A nanobody against a Rothia PqqD family protein

The nanobody covers an exposed strand and the neighbouring helices of its target, a PqqD family protein from Rothia. Its third binding loop, CDR3, pairs with the strand backbone to backbone and lays side chains against the helices. All structures and binding outcomes here are computed, not measured.

Target sequence: MEKQIDPLYLRAEHTAFVYETDLDDSQEGSDKLYLANLLTSELLVLEGSGPVIWDLLDEPKTANTLMTQVAETFEVSVETVEGPVLSFLSSLENQGFVQH

Starting nanobody: DVQLVESGGGLVQAGGSLRVSCAASGRTFNINRMGWFRQAPGKEREFVAAIEWSSGSTYYADSVKGRFTISRDSAKNTVYLQMNSLKPEDTAVYYCAALVRIFDSPGFIDISRLYWGQGTQVTVSS

Computed backbone of the complex, before any changes:
Amino acid sequence: MEKQIDPLYLRAEHTAFVYETDLDDSQEGSDKLYLANLLTSELLVLEGSGPVIWDLLDEPKTANTLMTQVAETFEVSVETVEGPVLSFLSSLENQGFVQH
Amino acid sequence: DVQLVESGGGLVQAGGSLRVSCAASGRTFNINRMGWFRQAPGKEREFVAAIEWSSGSTYYADSVKGRFTISRDSAKNTVYLQMNSLKPEDTAVYYCAALVRIFDSPGFIDISRLYWGQGTQVTVSS
């Protein structure tokens, strides 16, 4: 039985980011994160748990590893975060901020 | 898939008033915020004002507080900037910006993209 190869997701090249440190310091995942594609000048804003998930991509990871780490971070089941994490990766990839 | 069209720019004397507007069209059902930036010749684009679409909460750069008022018409997907007590240093191209939610997992993840208009010139003569 052959193992299925899971692709590694990573932050795309030419991505700059900065955390907003002003208003939302009271809750886990409350800070905003600004992402800019330095080639296109497109800008995304991540809110909620998105900044935490972006932090977890400081190293390349499979989707399964990422889901596990997100589930552990927010103390929920992997099943709870599977859909949202996959959609997050797809959304950022479609916008050119994540690749695999 | 969101288009922003500014209007209302022009020439005005110092101390005068001007109102600019920006209409959003296309995939507008998920607007998070709209606002205004400006860019004077040889300078970087700077924030002027923004309004949160659902709550109506407003934010202003210190340099325009008390002089400029941002407002919205949700039915027309239009944002307005009323500029009073205009100064020559307010001379710039004014850009409409819209932050549109492209992915939302309620209570968990929110991703928005920033869209820009083409700009409208405001010139304040002394």
């Amino acid at each position: 039985m052959e193992k299925q190869i899971d692709p590694l997701y990573l932050r795309a090249e030419h991505t700059a980011f900065v955390y907003e440190t002003d208003l939302d310091d009271s809750q886990e995942g409350s800070d905003k994160l600004y992402l800019a594609n330095l080639l296109t000048s497109e800008l995304l804003v991540l809110e909620g748990s998105g900044p935490v998930i972006w932090d977890l991509l400081d190293e390349p990871k499979t989707a399964n590893t990422l889901m596990t780490q997100v589930a552990e971070t927010f103390e929920v089941s992997v099943e709870t975060v599977e859909g949202p994490v996959l959609s997050f990766l797809s959304s950022l990839e479609n916008q050119g901020f994540v690749q695999h | 898939d969101v288009q922003l069209v500014e209007s209302g720019g022009g020439l005005v004397q110092a101390g005068g008033s001007l109102r600019v507007s920006c209409a959003a069209s296309g995939r507008t059902f998920n607007i998070n915020r709209m606002g205004w930036f400006r860019q004077a010749p040889g300078k970087e684009r700077e924030f002027v004002a923004a309004i949160e679409w659902s709550s109506g909460s407003t934010y202003y750069a210190d340099s325009v507080k008390g002089r400029f008022t941002i407002s919205r018409d949700s039915a027309k997907n239009t944002v307005y900037l009323q500029m009073n007590s205009l100064k020559p240093e307010d001379t710039a191209v004014y850009y409409c910006a819209a932050l549109v939610r492209i992915f939302d997992s309620p209570g968990f993840i929110d991703i928005s993209r920033l869209y820009w208009g083409q700009g409208t010139q405001v010139t304040v003569s002394s």

Numbering is sequential along each chain, not by an antibody scheme. All replacements are in the binder, in CDR3 unless noted.

Would the Phe108Tyr, Arg113Lys variant outcompete the starting design for the target? No, it is predicted to lose badly. Originally, Phe108 nestles among the target's Ser49, Phe74, Val81 and Pro84, while Arg113 forms a salt bridge with its Glu42. The variant has no reliable bound structure. Tyrosine's hydroxyl may suit that largely oily pocket poorly, but this pair cannot assign blame.

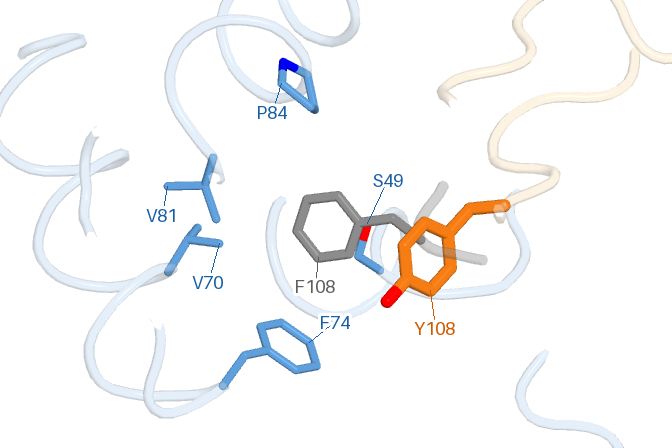
Phe108Tyr beside target Ser49, Phe74, Val81 and Pro84, with the old side chain gray, the new one orange and target residues blue. Each close-up shows one of several predicted models, with close polar atoms joined by dashes; only those that persist from model to model count as bonds in the text.

Does the Ser105Gly, Arg113Ser variant bind less or more avidly than the starting design? Far less avidly, by prediction. Ser105 only grazes target Pro84, whereas Arg113 also lies against target Leu44 and hydrogen-bonds to Gln95. No dependable placement emerges; losing arginine's reach and charge could matter, as could glycine's flexibility.

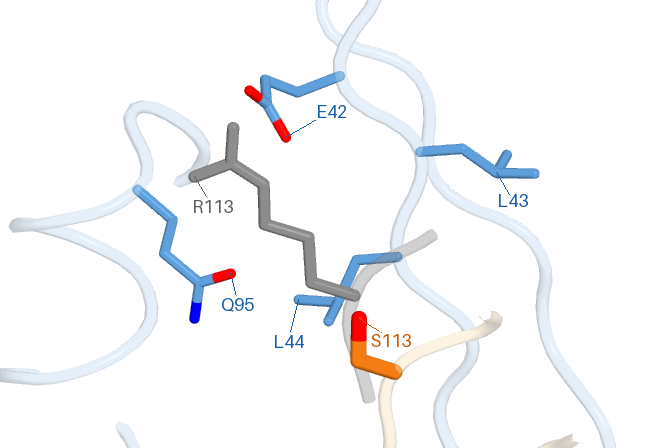
Arg113Ser beside target Glu42, Leu44 and Gln95.

True or false: relative to the starting design, Ser105Lys with Arg113Ile would favor binding. False; the pair is predicted to disfavor it strongly. The new contacts are uncertain. Isoleucine cannot keep the salt bridge to target Glu42, and lysine may crowd target Pro84.

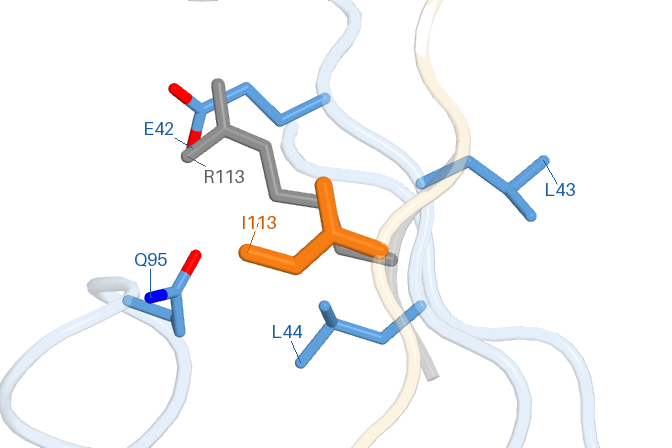
Arg113Ile, laid onto the earlier design's pose, beside target Glu42, Leu44 and Gln95.

Would Ser105Thr hurt the binder's grip? Yes, it is predicted to weaken binding. Threonine's extra methyl group turns a glancing touch on target Pro84 into fuller contact, which does not explain the loss.

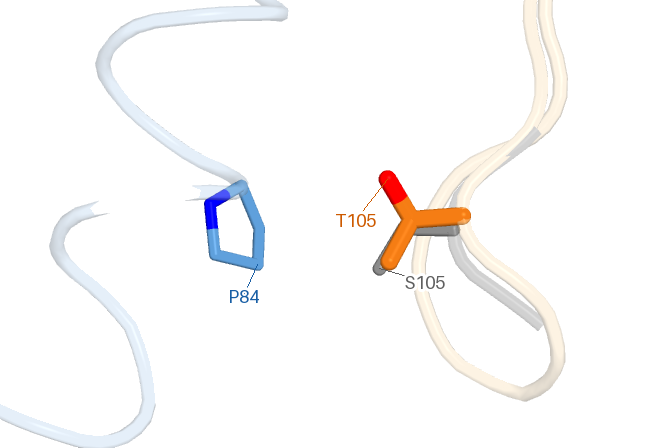
Ser105Thr beside target Pro84.

Is Asn32His, in CDR1, likely to make the binder stickier? No, predicted binding is about unchanged. Neither side chain keeps steady contact with the target, which probably explains the indifference. The starting design remains the best design so far.

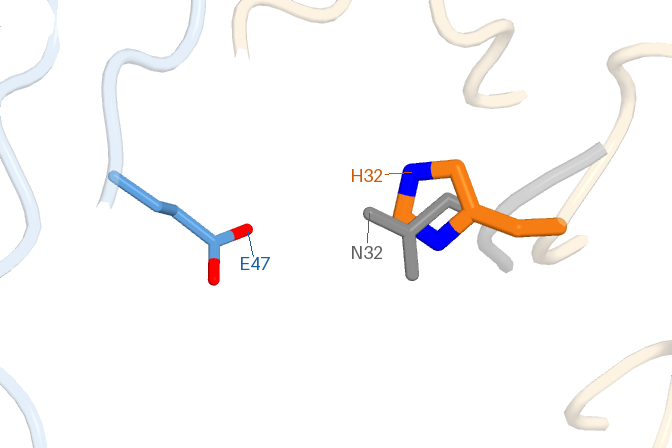
Asn32His with target Glu47.

Is Leu99Ser with Ile102Met deleterious to binding? Yes, it is computed to be severely so. Leu99 brushes target Val45, and Ile102 rests against target Gln95. The variant cannot be placed with confidence, and either replacement might unsettle the loop.

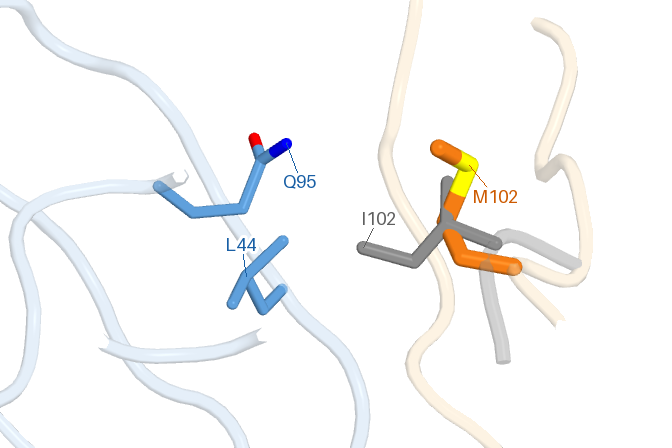
Ile102Met, laid onto the earlier design's pose, beside target Leu44 and Gln95.

Would the Leu99Ala variant outcompete the best design so far? No, it is expected to lose by a wide margin, and no trustworthy complex emerges. Leucine's light touch on target Val45 seems too small to explain this, so its bulk may instead support the shape of CDR3.

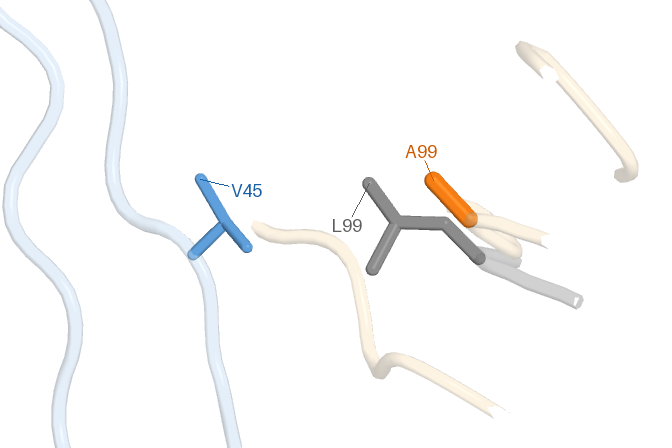
Leu99Ala beside target Val45.

Can you tell whether the Ile102Phe variant binds less or more avidly? Much less avidly, the prediction says. Isoleucine fits against target Gln95, while the variant finds no convincing fit. The space here may not accept a broad, rigid ring.

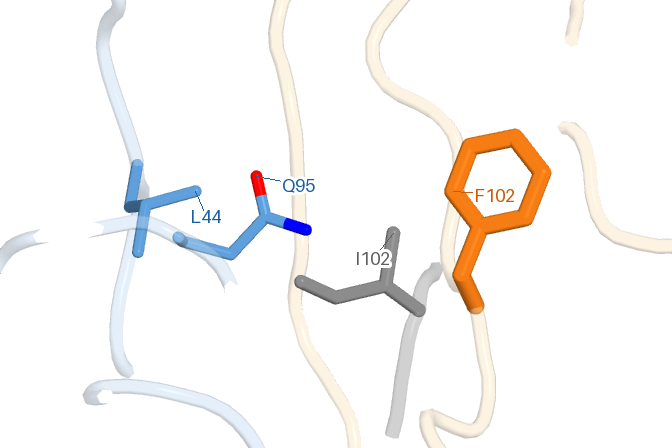
Ile102Phe, laid onto the earlier design's pose, beside target Leu44 and Gln95.

True or false: relative to the starting design, Phe103Leu with Ser105Thr would favor binding. True, as modelled. Leu103 keeps phenylalanine's contacts with target Ser87 and Ser91 and adds Phe88, while Thr105 leans on target Pro84. Since Ser105Thr alone does worse, leucine probably supplies the gain, perhaps by fitting the helix more snugly than a flat ring. Both replacements are carried forward.

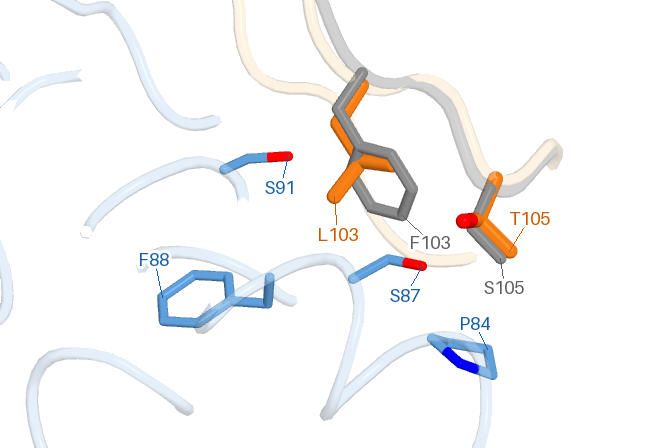
Phe103Leu and Ser105Thr beside target Pro84, Ser87, Phe88 and Ser91.

Would Arg113Lys hurt this updated binder's grip? No, it is predicted to improve it. Lysine, also long and positive, preserves the contacts with target Glu42, Leu44 and Gln95, salt bridge included. Elsewhere, binder Asn32 gains a hydrogen bond to target Glu47, which may contribute. Lys113 is kept. Suspicion for the first variant's loss now falls on Phe108Tyr, although the background differs.

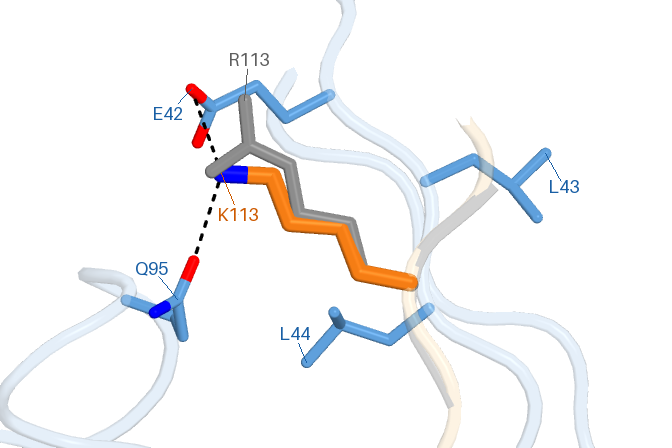
Arg113Lys beside target Glu42, Leu44 and Gln95.

Is Ile109Val with Asp110Thr likely to make the binder stickier? Yes, it is predicted to be stickier. Threonine retains the backbone hydrogen bond to target Glu47 while removing a negative charge beside that glutamate, plausibly easing repulsion. The smaller valine keeps target Phe88 but gives up Ile53 and Pro84, and binder Phe108 now reaches target Ile53 and Val70. Binder Asn32 and Arg33 lose their links to Glu47, and binder Leu99 loses contact with target Val45. Neither replacement can take sole credit, and both are kept.

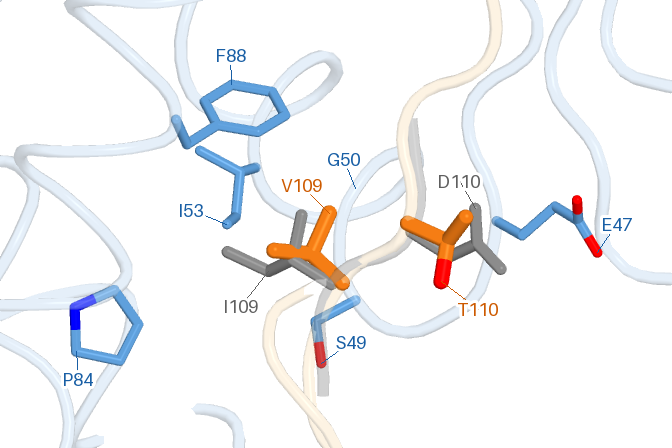
Ile109Val and Asp110Thr beside target Glu47, Ile53, Pro84 and Phe88.

Is Leu114Tyr deleterious to binding? No, it is computed to be roughly neutral. Tyrosine keeps leucine's backbone hydrogen bond and packing with target Leu43 and adds Val45, while binder Phe108 loses target Val81. These shifts may cancel, and Leu114 stays.

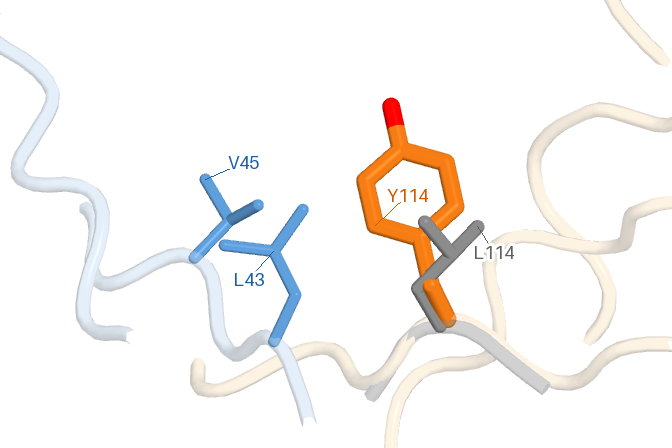
Leu114Tyr beside target Leu43 and Val45.

Would the Leu103Ile, Ile111Gln variant outcompete the best design so far? No, it is predicted to fall far behind. Leu103 lies along the target helix, and Ile111 sits among target Leu44, Leu46, Phe88 and Leu92. The variant has no reliable placement. Burying a polar amide in that oily patch is probably costly, though Leu103Ile may share the blame.

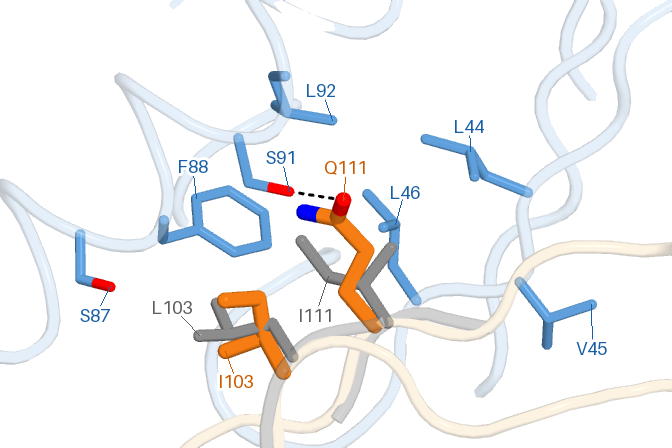
Ile111Gln and Leu103Ile beside target Leu44, Leu46, Phe88 and Leu92.

Would you say the Ile102Leu, Leu103Ile variant binds less or more avidly? Less avidly, by prediction. Leu102 still meets target Gln95, but Ile103 holds only target Ser87 and Ser91, losing Phe88. Binder Ile111 also loses target Leu44. The swap preserves size and oiliness, so where the side chains branch appears to matter.

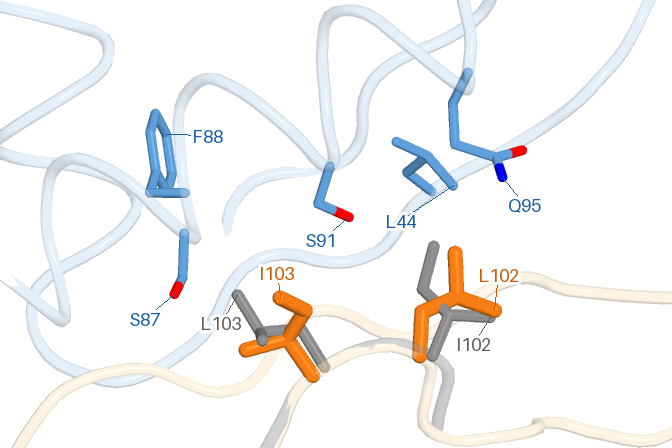
Leu103Ile and Ile102Leu beside target Ser87, Phe88, Ser91 and Gln95.

True or false: relative to the best design so far, Ile102Val with Leu103Ile would favor binding. False; a large loss is predicted. Val102 no longer holds target Gln95, Ile103 retains only target Ser91, and binder Phe108 loses target Val81. This variant differs from the previous one only at position 102, suggesting that valine is too short there.

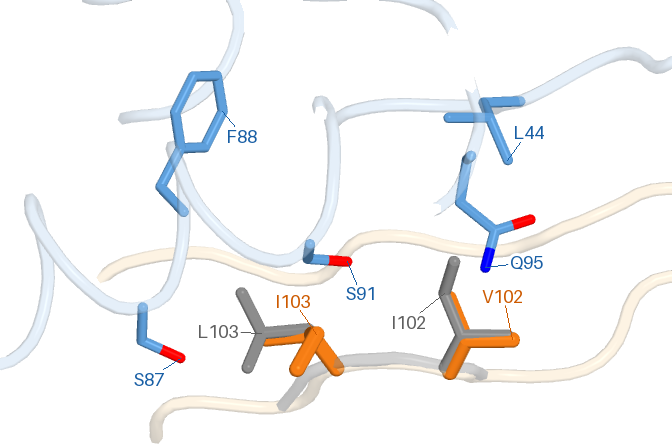
Leu103Ile and Ile102Val beside target Ser87, Phe88, Ser91 and Gln95.

Would Ile111Pro with Ser112Glu hurt the binder's grip? Yes, it is expected to weaken binding greatly. Ile111 fills the oily patch, and Ser112 pairs its backbone with target Val45. No credible complex emerges. Proline may distort the paired strand, and glutamate adds negative charge near a target strand that is already acidic.

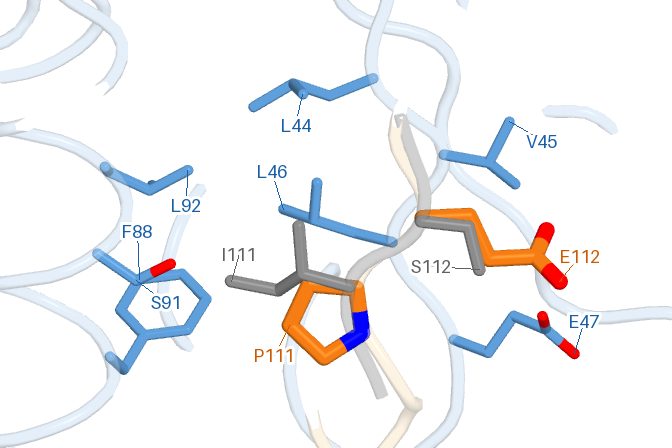
Ile111Pro and Ser112Glu, laid onto the earlier design's pose, beside target Val45, Leu46, Glu47 and Phe88.

The best design overall carries Phe103Leu, Ser105Thr, Ile109Val, Asp110Thr and Arg113Lys. It is predicted to bind far better than the start, with moderate confidence in its modelled interface.

Final sequence: DVQLVESGGGLVQAGGSLRVSCAASGRTFNINRMGWFRQAPGKEREFVAAIEWSSGSTYYADSVKGRFTISRDSAKNTVYLQMNSLKPEDTAVYYCAALVRILDTPGFVTISKLYWGQGTQVTVSS

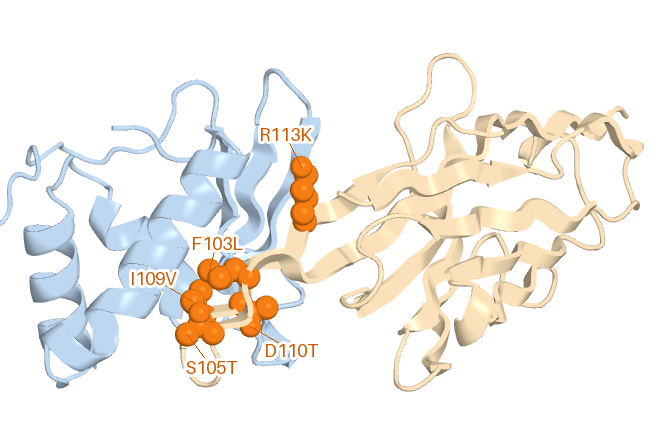
The final complex, with the target pale blue, the binder pale orange and side chains that differ from the start as orange spheres.

What does this target want from a binder? The predictions favor a CDR3 whose positions 108, 110, 112 and 114 make backbone hydrogen bonds with target Ser49, Glu47, Val45 and Leu43. Around that frame they favor well-fitted hydrophobic side chains: Phe108 among the helices, Leu103, Val109 and Ile111 around target Phe88, Ile102 against target Gln95, and Leu99 at the loop's base. They also favor a positive residue at 113 facing target Glu42, preferably lysine, and, together with Val109, a neutral threonine at 110. Binder positions 32 and 114 tolerate the replacements tried. The predictions argue against shrinking Leu99 or placing a ring at 102 and, less certainly because these changes come in pairs, against tyrosine at 108, isoleucine at 103, glutamine or proline at 111, and an uncharged residue at 113.